# Designing a minibinder for a DUF4325 protein

How does a small helical protein grip a site made largely of loops? On the DUF4325 domain-containing protein from Lachnospiraceae, the site mixes nonpolar side chains, polar backbone and charges of both signs. A binder has to cover the greasy parts while compensating any polar group that it takes away from water.

The target sequence is: MVNIEIRIDVPDNVSIVAGPGPGRDAYKRNKHVIDIDCMNIISFPAHVNRIIGSFFTGFFEELRKNMTPGEIKEHFAFEESMQCYESAMQAFNKYIADNE

The starting minibinder, 65 residues long, is: MIKVKIYFFIDEEDEEDIEVLSDIFLILREEYGITQEGDGEYNLPEEVISILEFTFGDKIKIVEL

The two are predicted to dock like this:
Amino acid sequence: MVNIEIRIDVPDNVSIVAGPGPGRDAYKRNKHVIDIDCMNIISFPAHVNRIIGSFFTGFFEELRKNMTPGEIKEHFAFEESMQCYESAMQAFNKYIADNE
Amino acid sequence: MIKVKIYFFIDEEDEEDIEVLSDIFLILREEYGITQEGDGEYNLPEEVISILEFTFGDKIKIVEL
Repeated sequence: MVNIEIRIDVPDNVSIVAGPGPGRDAYKRNKHVIDIDCMNIISFPAHVNRIIGSFFTGFFEELRKNMTPGEIKEHFAFEESMQCYESAMQAFNKYIADNE
Repeated sequence: MIKVKIYFFIDEEDEEDIEVLSDIFLILREEYGITQEGDGEYNLPEEVISILEFTFGDKIKIVEL
């Protein structure tokens, strides 16, 4: 399985990533690179300290039309070296659990 | 800290708008320990204003008092 890198753009003065709107926008910017037959590795910039699960509500909205939460979990992961890794994993796991 | 009023443009029957409202209060209370000073009035650090406007700018208006 080939890894696809998905780098999320976040303004330098925004340290908290949240909201269905920004999530949806991030998906739109990256949808042409996302490949559901691959592992898609999501990363956030070093200045981001916190991820709130509502971001994933928006980011996965379109994909959820044809994918279960379990299938999303199988094809998306996070860059382990990024500063907010633990926050992203916690928010993502909660998002998956809340939508199963 | 800047004293502000936050105006919400929320449809209470829209599930996404309800999630936006929940996010705003989660950020204020849990991330920054900020509580309402009056009806819709807050004392906010400039960084919090930036986060709210970027994240939710089409659902809120923040006005300096």

All structures and binding outcomes here come from a model, and none has been measured.

The binder's first helix lies against target residues Ile16, Pro20, Arg24, Arg50, Ile52, Ser54 and Thr57. Its second helix follows the target's loop from Pro11 to Ala18 and reaches Pro22. Every substitution is in the binder, and each mutant is built on, and compared with, the best design so far.

1. What does Glu19Lys do? In the first helix, Glu19 rests against target Pro20, Ser54 and Thr57 and hydrogen-bonds to the threonine. The result is a large predicted loss, so the starting design stays. The model cannot place this mutant reliably. Lysine cannot accept the hydrogen bond, and its positive charge may also be unwelcome here.

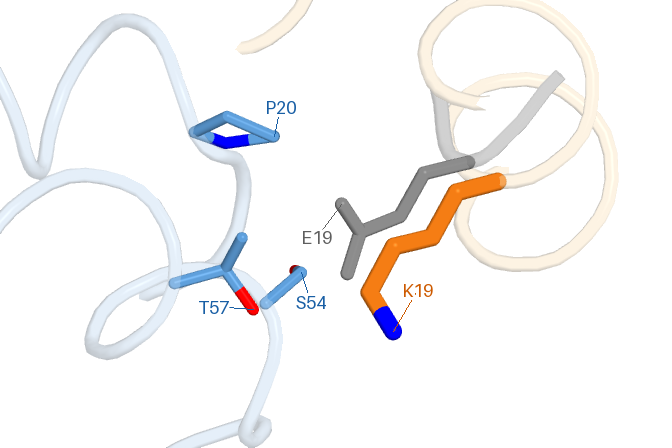
Glu19Lys, with the old side chain in gray, the new one in orange and target Pro20, Ser54 and Thr57 in blue. Dashes in these pictures mark polar contacts in a single prediction; some don't hold up in repeat predictions, and the text doesn't count them.

2. How do Glu19Met, Phe25Asp and Tyr32Phe fare together? Glu19 has the contacts just described, Phe25 has no steady partner on the target, and Tyr32 touches target Ile16. These first-helix changes are predicted to impair binding and are dropped. Met19 meets target Pro20 and Thr57 without the hydrogen bond, Phe32 still touches Ile16, and Asp25 stays off the interface. Losing Phe25 might weaken the binder's own fold, but no single substitution can be blamed.

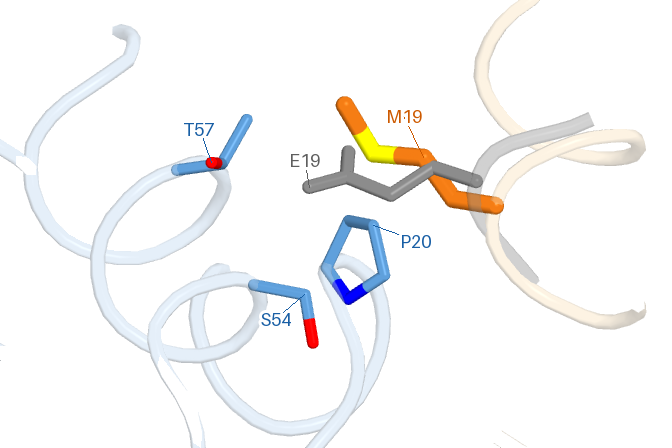
Glu19Met beside target Pro20, Ser54 and Thr57.

3. What if Glu19Met comes with Glu31Asp and Asp58Glu? Glu19 bonds to target Thr57, Glu31 touches target Ile16 and forms a salt bridge with Arg50, and Asp58 sits in a loop without steady target contact. This mutant is far more likely to bind, by the model, and becomes the best design so far. Met19 covers target Pro20, Ser54 and Thr57, Asp31 keeps both partners, and Glu58 gains none. Binder Val20 now reaches Pro20 too. Closer nonpolar packing may explain the gain, though the credit belongs to the set.

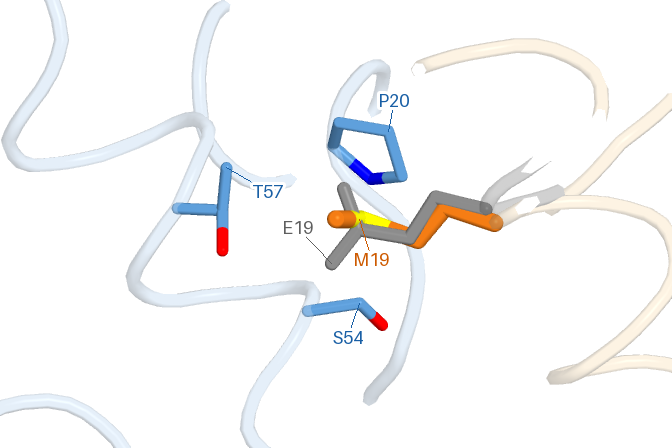
Glu19Met with target Pro20, Ser54 and Thr57.

4. What happens with Val20Ala, at the first-helix valine that now leans on target Pro20? Predicted binding falls sharply, and valine stays. Alanine makes no steady target contact, although binder Tyr32 picks up target Ile16. Valine's extra bulk probably helps seat this part of the helix.

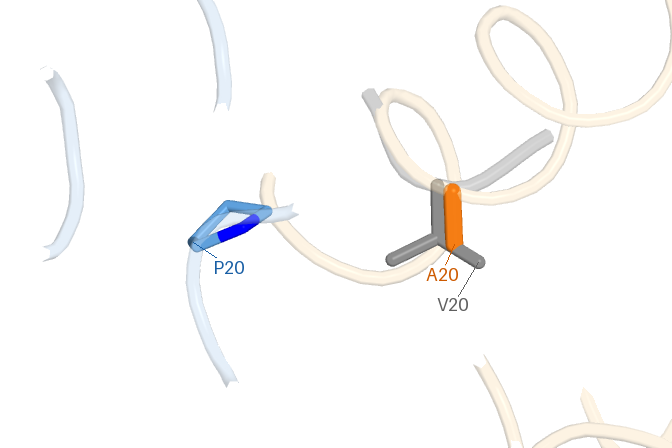
Val20Ala next to target Pro20.

5. Does Ser50Ala make a difference? This second-helix serine only grazes target Asn13 and Val14. The prediction is essentially unchanged, and serine is retained. Alanine grazes the same pair, suggesting that the hydroxyl contributes little.

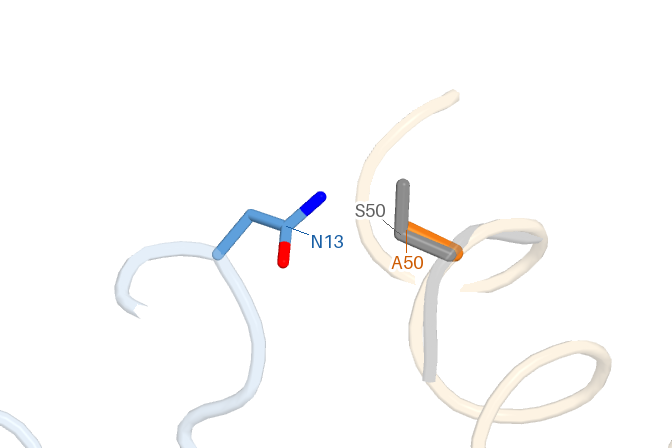
Ser50Ala next to target Asn13.

6. What comes of Glu47Asp, Phe54Tyr and Thr55Asp in the second helix? Glu47 brushes target Asn13, Phe54 lies on Pro11 and Val14, and Thr55 meets Ala18 and Pro22. The trio is predicted to impair binding severely and is discarded. No dependable bound structure emerges. A new hydroxyl and a new charge facing nonpolar surface could be costly to strip of water, but their effects cannot be separated.

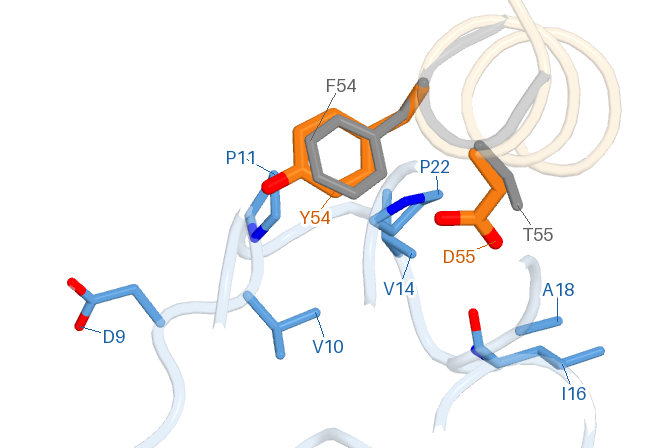
Thr55Asp and Phe54Tyr laid onto the earlier design's pose, near target Pro11, Val14, Ala18 and Pro22.

7. How does Ile27Tyr fare? Ile27, in the first helix, nestles against target Ile16 and Ile52. By the model, the mutant is much less likely to bind, so isoleucine remains. The complex has no trustworthy arrangement to inspect, but a long ring with a polar tip plausibly fits poorly between the two target isoleucines.

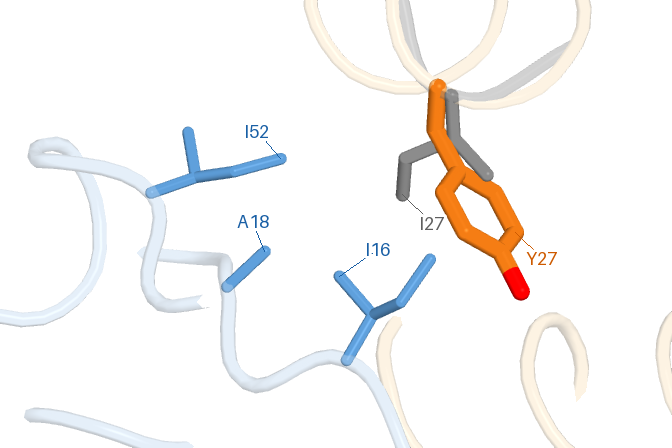
Ile27Tyr laid onto the earlier design's pose, with target Ile16, Ala18 and Ile52.

8. What about Leu26Ile, Glu47Met and Ser50Val? Leu26, in the first helix, contacts target Ile52, while Glu47 and Ser50 skim the loop around target Asn13. Predicted binding holds level, and none is kept. Ile26 only brushes target Arg50 and Ile52, Met47 has no steady partner, and Val50 settles against Asn13. Elsewhere, binder Asp23 bonds to the backbone of target Gly19, Glu30 pairs with target Arg50, and Tyr32 touches target Ile16. Small gains and losses may cancel.

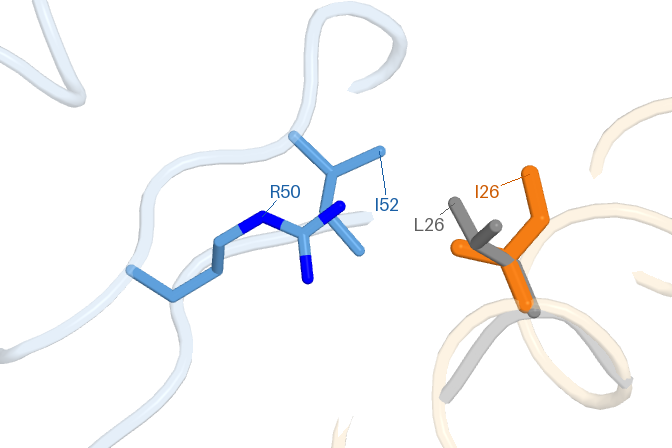
Leu26Ile beside target Arg50 and Ile52.

9. What follows from Glu30Lys, Asp31Ile and Glu47Gly? Glu30 lightly touches target Arg50, Asp31 forms a salt bridge with it and contacts Ile16, and Glu47 brushes Asn13. The model sees neither gain nor loss, and the set is left behind. Lys30 makes no steady contact, and Gly47 remains marginal. Ile31 lies against target Ile16 and Arg50, while binder Tyr32 gains a contact with Ile16 and binder Ile27 loses one. The salt bridge seems replaceable, perhaps by nonpolar packing.

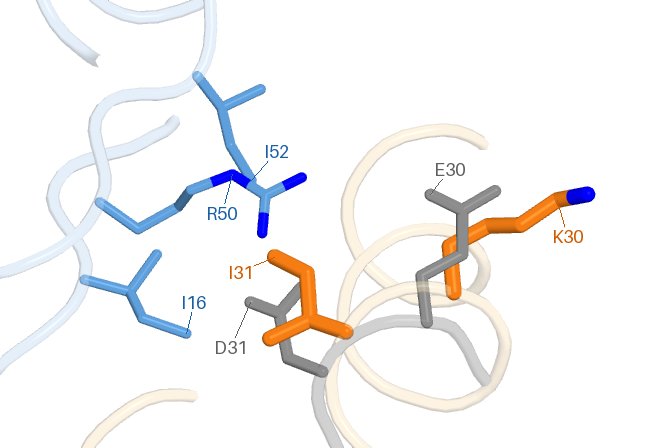
Asp31Ile and Glu30Lys with target Ile16, Arg50 and Ile52.

10. What does Thr55Phe do where threonine meets target Ala18 and Pro22? It brings a large predicted loss and is not kept. The ring touches target Val14, Ile16, Val17, Ala18 and Pro22. Binder Asp23 and Phe56 both gain contact with target Gly19, but Phe54 loses target Val14. Despite its broad reach, the ring may displace its neighbor or cover loop backbone without offering a hydrogen bond.

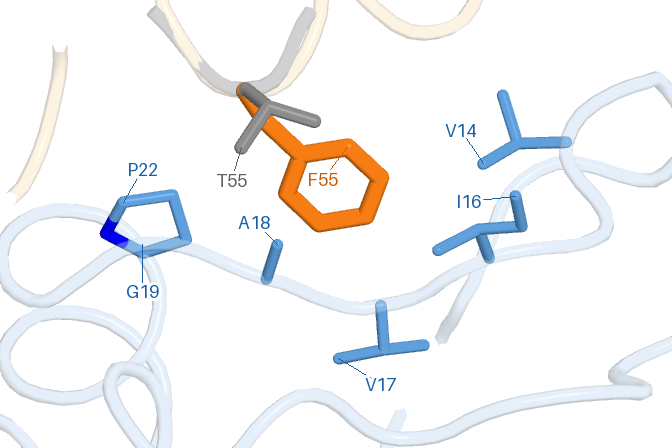
Thr55Phe among target Val14, Ile16, Val17, Ala18, Gly19 and Pro22.

11. How do Glu16Asp, Asp23Glu and Phe56Leu play out? In the first helix, Glu16 touches target Pro20 and pairs with Arg24 near Glu61, and Asp23 hydrogen-bonds to target Ser54. In the second, Phe56 grazes target Ala18 and Gly19. Binding is predicted to suffer greatly, and the mutant is dropped. Asp16 and Leu56 have no steady contacts, while Glu23 keeps its bond and adds target Ile52. Binder Ile27, Glu47 and Ser50 gain contacts, but Met19 loses its whole patch. The binder appears to shift, with no one substitution clearly responsible.

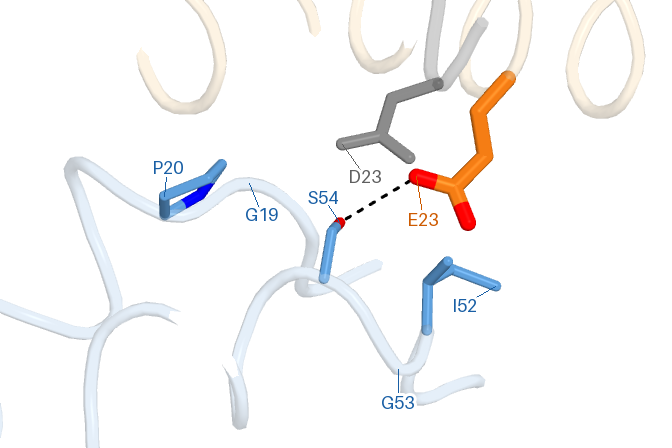
Asp23Glu with target Gly19, Pro20, Ile52, Gly53 and Ser54.

12. What is the effect of Leu26Glu, at the leucine lying on target Ile52? It is predicted to improve binding and gives a new best design so far. Glu26 still touches Ile52 and adds a salt bridge to target Arg50. Its methylene groups probably preserve some of leucine's packing while its carboxylate complements the arginine.

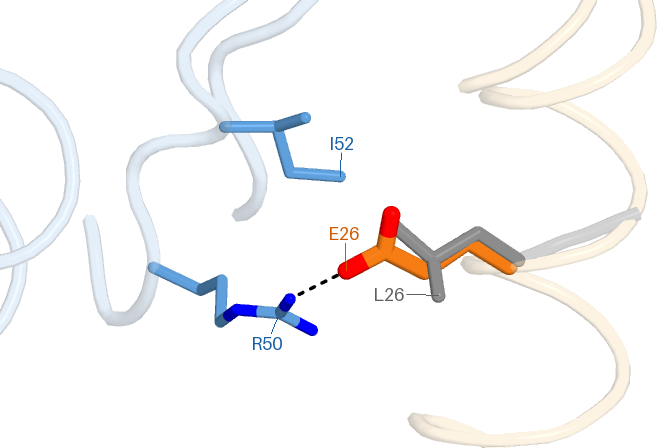
Leu26Glu beside target Arg50 and Ile52.

13. What happens with Glu16Lys? Glu16 rests on target Pro20, attracted by Arg24 but close to the like charge of Glu61. The mutant is far less likely to bind, by the model, so glutamate stays. Lys16 keeps Pro20 and pairs with Glu61 instead of Arg24. Meanwhile, binder Val20 loses target Pro20, and binder Ile51 loses target Val14 and Ile16. Switching charge partners may pull the binder out of register.

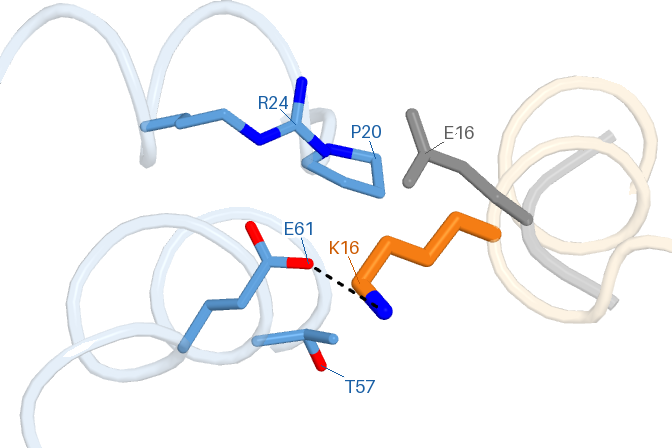
Glu16Lys with target Pro20, Arg24, Thr57 and Glu61.

14. How does Thr55Asn fare, again replacing the threonine against target Ala18 and Pro22? This is a predicted gain, and it is carried forward. Asn55 hydrogen-bonds to the backbone of target Ile16 and Ala18 while touching Val17, Ala18 and Pro22. Binder Phe56 settles onto Ala18, though Val20 loses target Pro20. A small neutral amide can both donate and accept hydrogen bonds, which likely suits this loop better than phenylalanine's bulk.

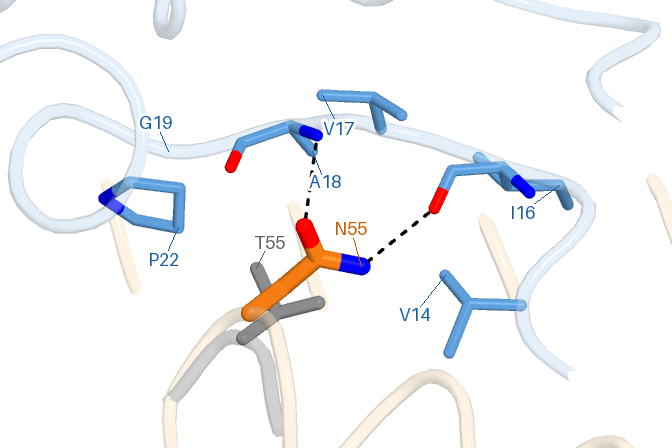
Thr55Asn among target Val14, Ile16, Val17, Ala18, Gly19 and Pro22.

15. What do Glu16Asp, Glu37Leu and Ser50Ala do together? Glu16 contacts target Pro20 and Arg24, Glu37 is in a loop off the interface, and Ser50 now hydrogen-bonds to target Asn13. The prediction hardly moves, and none is adopted. Asp16 keeps glutamate's contacts, Leu37 finds none, and Ala50 loses the bond. Aspartate can apparently serve at position 16 in this setting, where it still reaches Arg24.

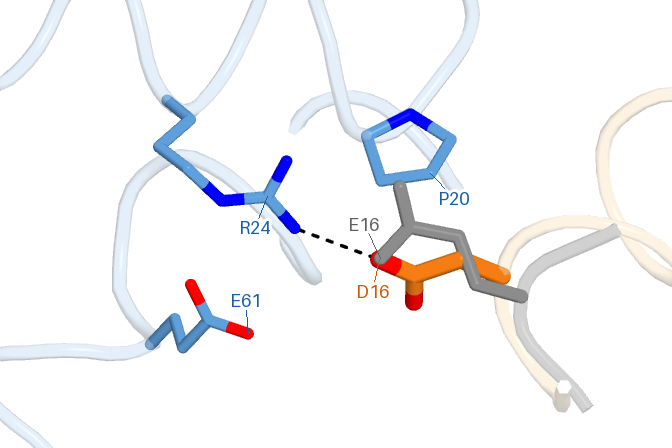
Glu16Asp with target Pro20, Arg24 and Glu61.

16. What about Phe56Met, at the ring resting on target Ala18? It is predicted to impair binding greatly, so phenylalanine stays. Met56 has no steady target contact. Binder Val20, Ile24 and Ile27 find new contacts, but Glu16 loses its salt bridge to target Arg24 and Met19 leaves target Pro20. These changes in the other helix suggest that the ring helps position the whole binding face.

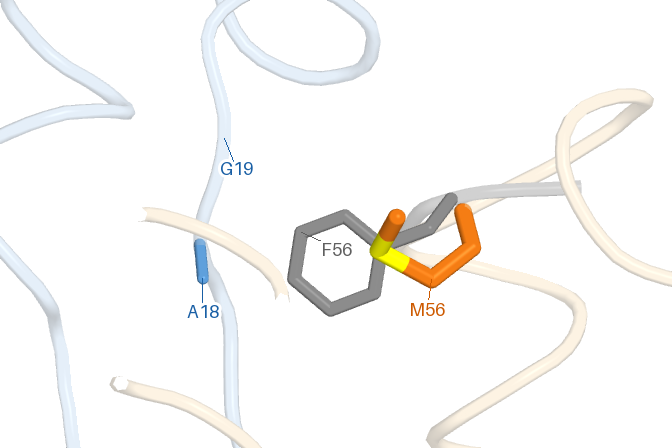
Phe56Met beside target Ala18 and Gly19.

17. Does Ser50Ala alone matter now that the serine bonds to target Asn13? The mutant is about as likely to bind, by the model, and serine remains. Alanine merely skims target Asn13 and Val14. A hydrogen bond at the rim may be worth little because water can replace it.

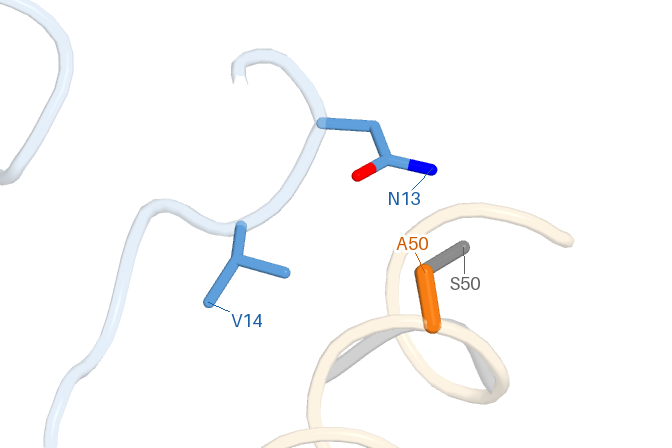
Ser50Ala beside target Asn13 and Val14.

18. What does Glu12Leu do, at a loop residue with no steady target contact? Predicted binding stays about the same, and the substitution is not kept. Leucine finds no partner either, so the position probably lies too far from the target to matter.

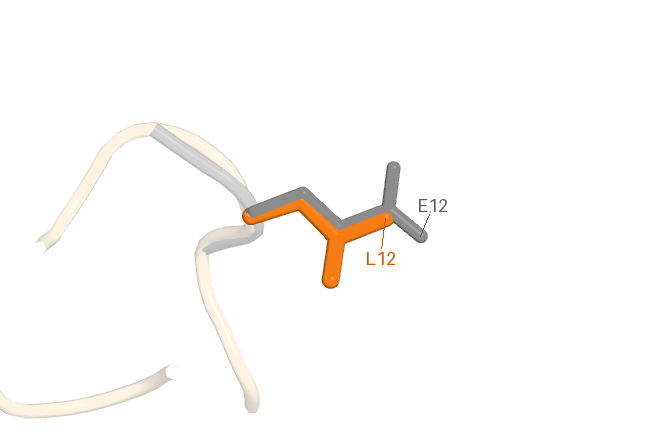
Glu12Leu, with no target residue near enough to be drawn.

The best design overall carries Glu19Met, Leu26Glu, Glu31Asp, Thr55Asn and Asp58Glu. By the model, it is far more likely to bind than the start, and its interface is predicted with confidence.

Its sequence is: MIKVKIYFFIDEEDEEDIMVLSDIFEILREDYGITQEGDGEYNLPEEVISILEFNFGEKIKIVEL

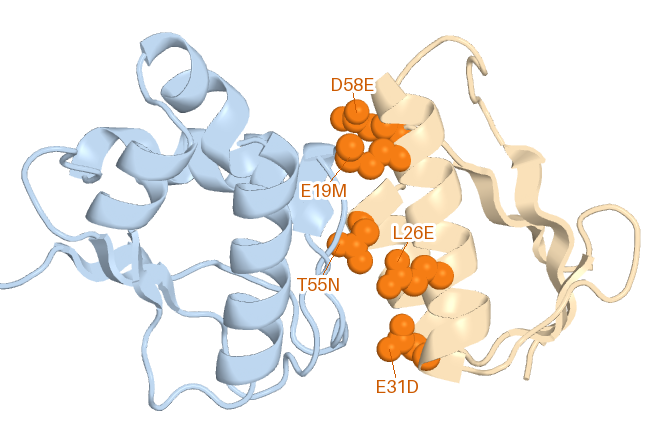
The final complex, with the target in pale blue, the binder in pale orange and the side chains that differ from the start as orange spheres.

What does this target want from a binder? Along the first helix, the predictions favor acidic residues at binder positions 16 and 26, facing target Arg24 and Arg50. Between them, the best design has Met19 over target Pro20, Ser54 and Thr57, and Asp23 bonded to Ser54, though neither choice is tested alone. Valine is favored over alanine at position 20, even though its target contact does not persist. Position 27 suits an aliphatic side chain against target Ile16 and Ile52, while position 31 appears more tolerant.

Along the second helix, the predictions favor a small neutral amide at position 55 to bond with the target's loop backbone, followed by phenylalanine at 56. Binder Ile51 and Phe54 supply nonpolar cover for target Pro11, Val14 and Ile16. Binder positions 12 and 50 seem to offer little.

The changes to avoid, by the model, are lysine at 16 or 19, aromatic bulk at 27 or 55, and trimming Val20 or replacing the ring of Phe56. A new contact is best judged by whether the rest of the interface stays in place around it.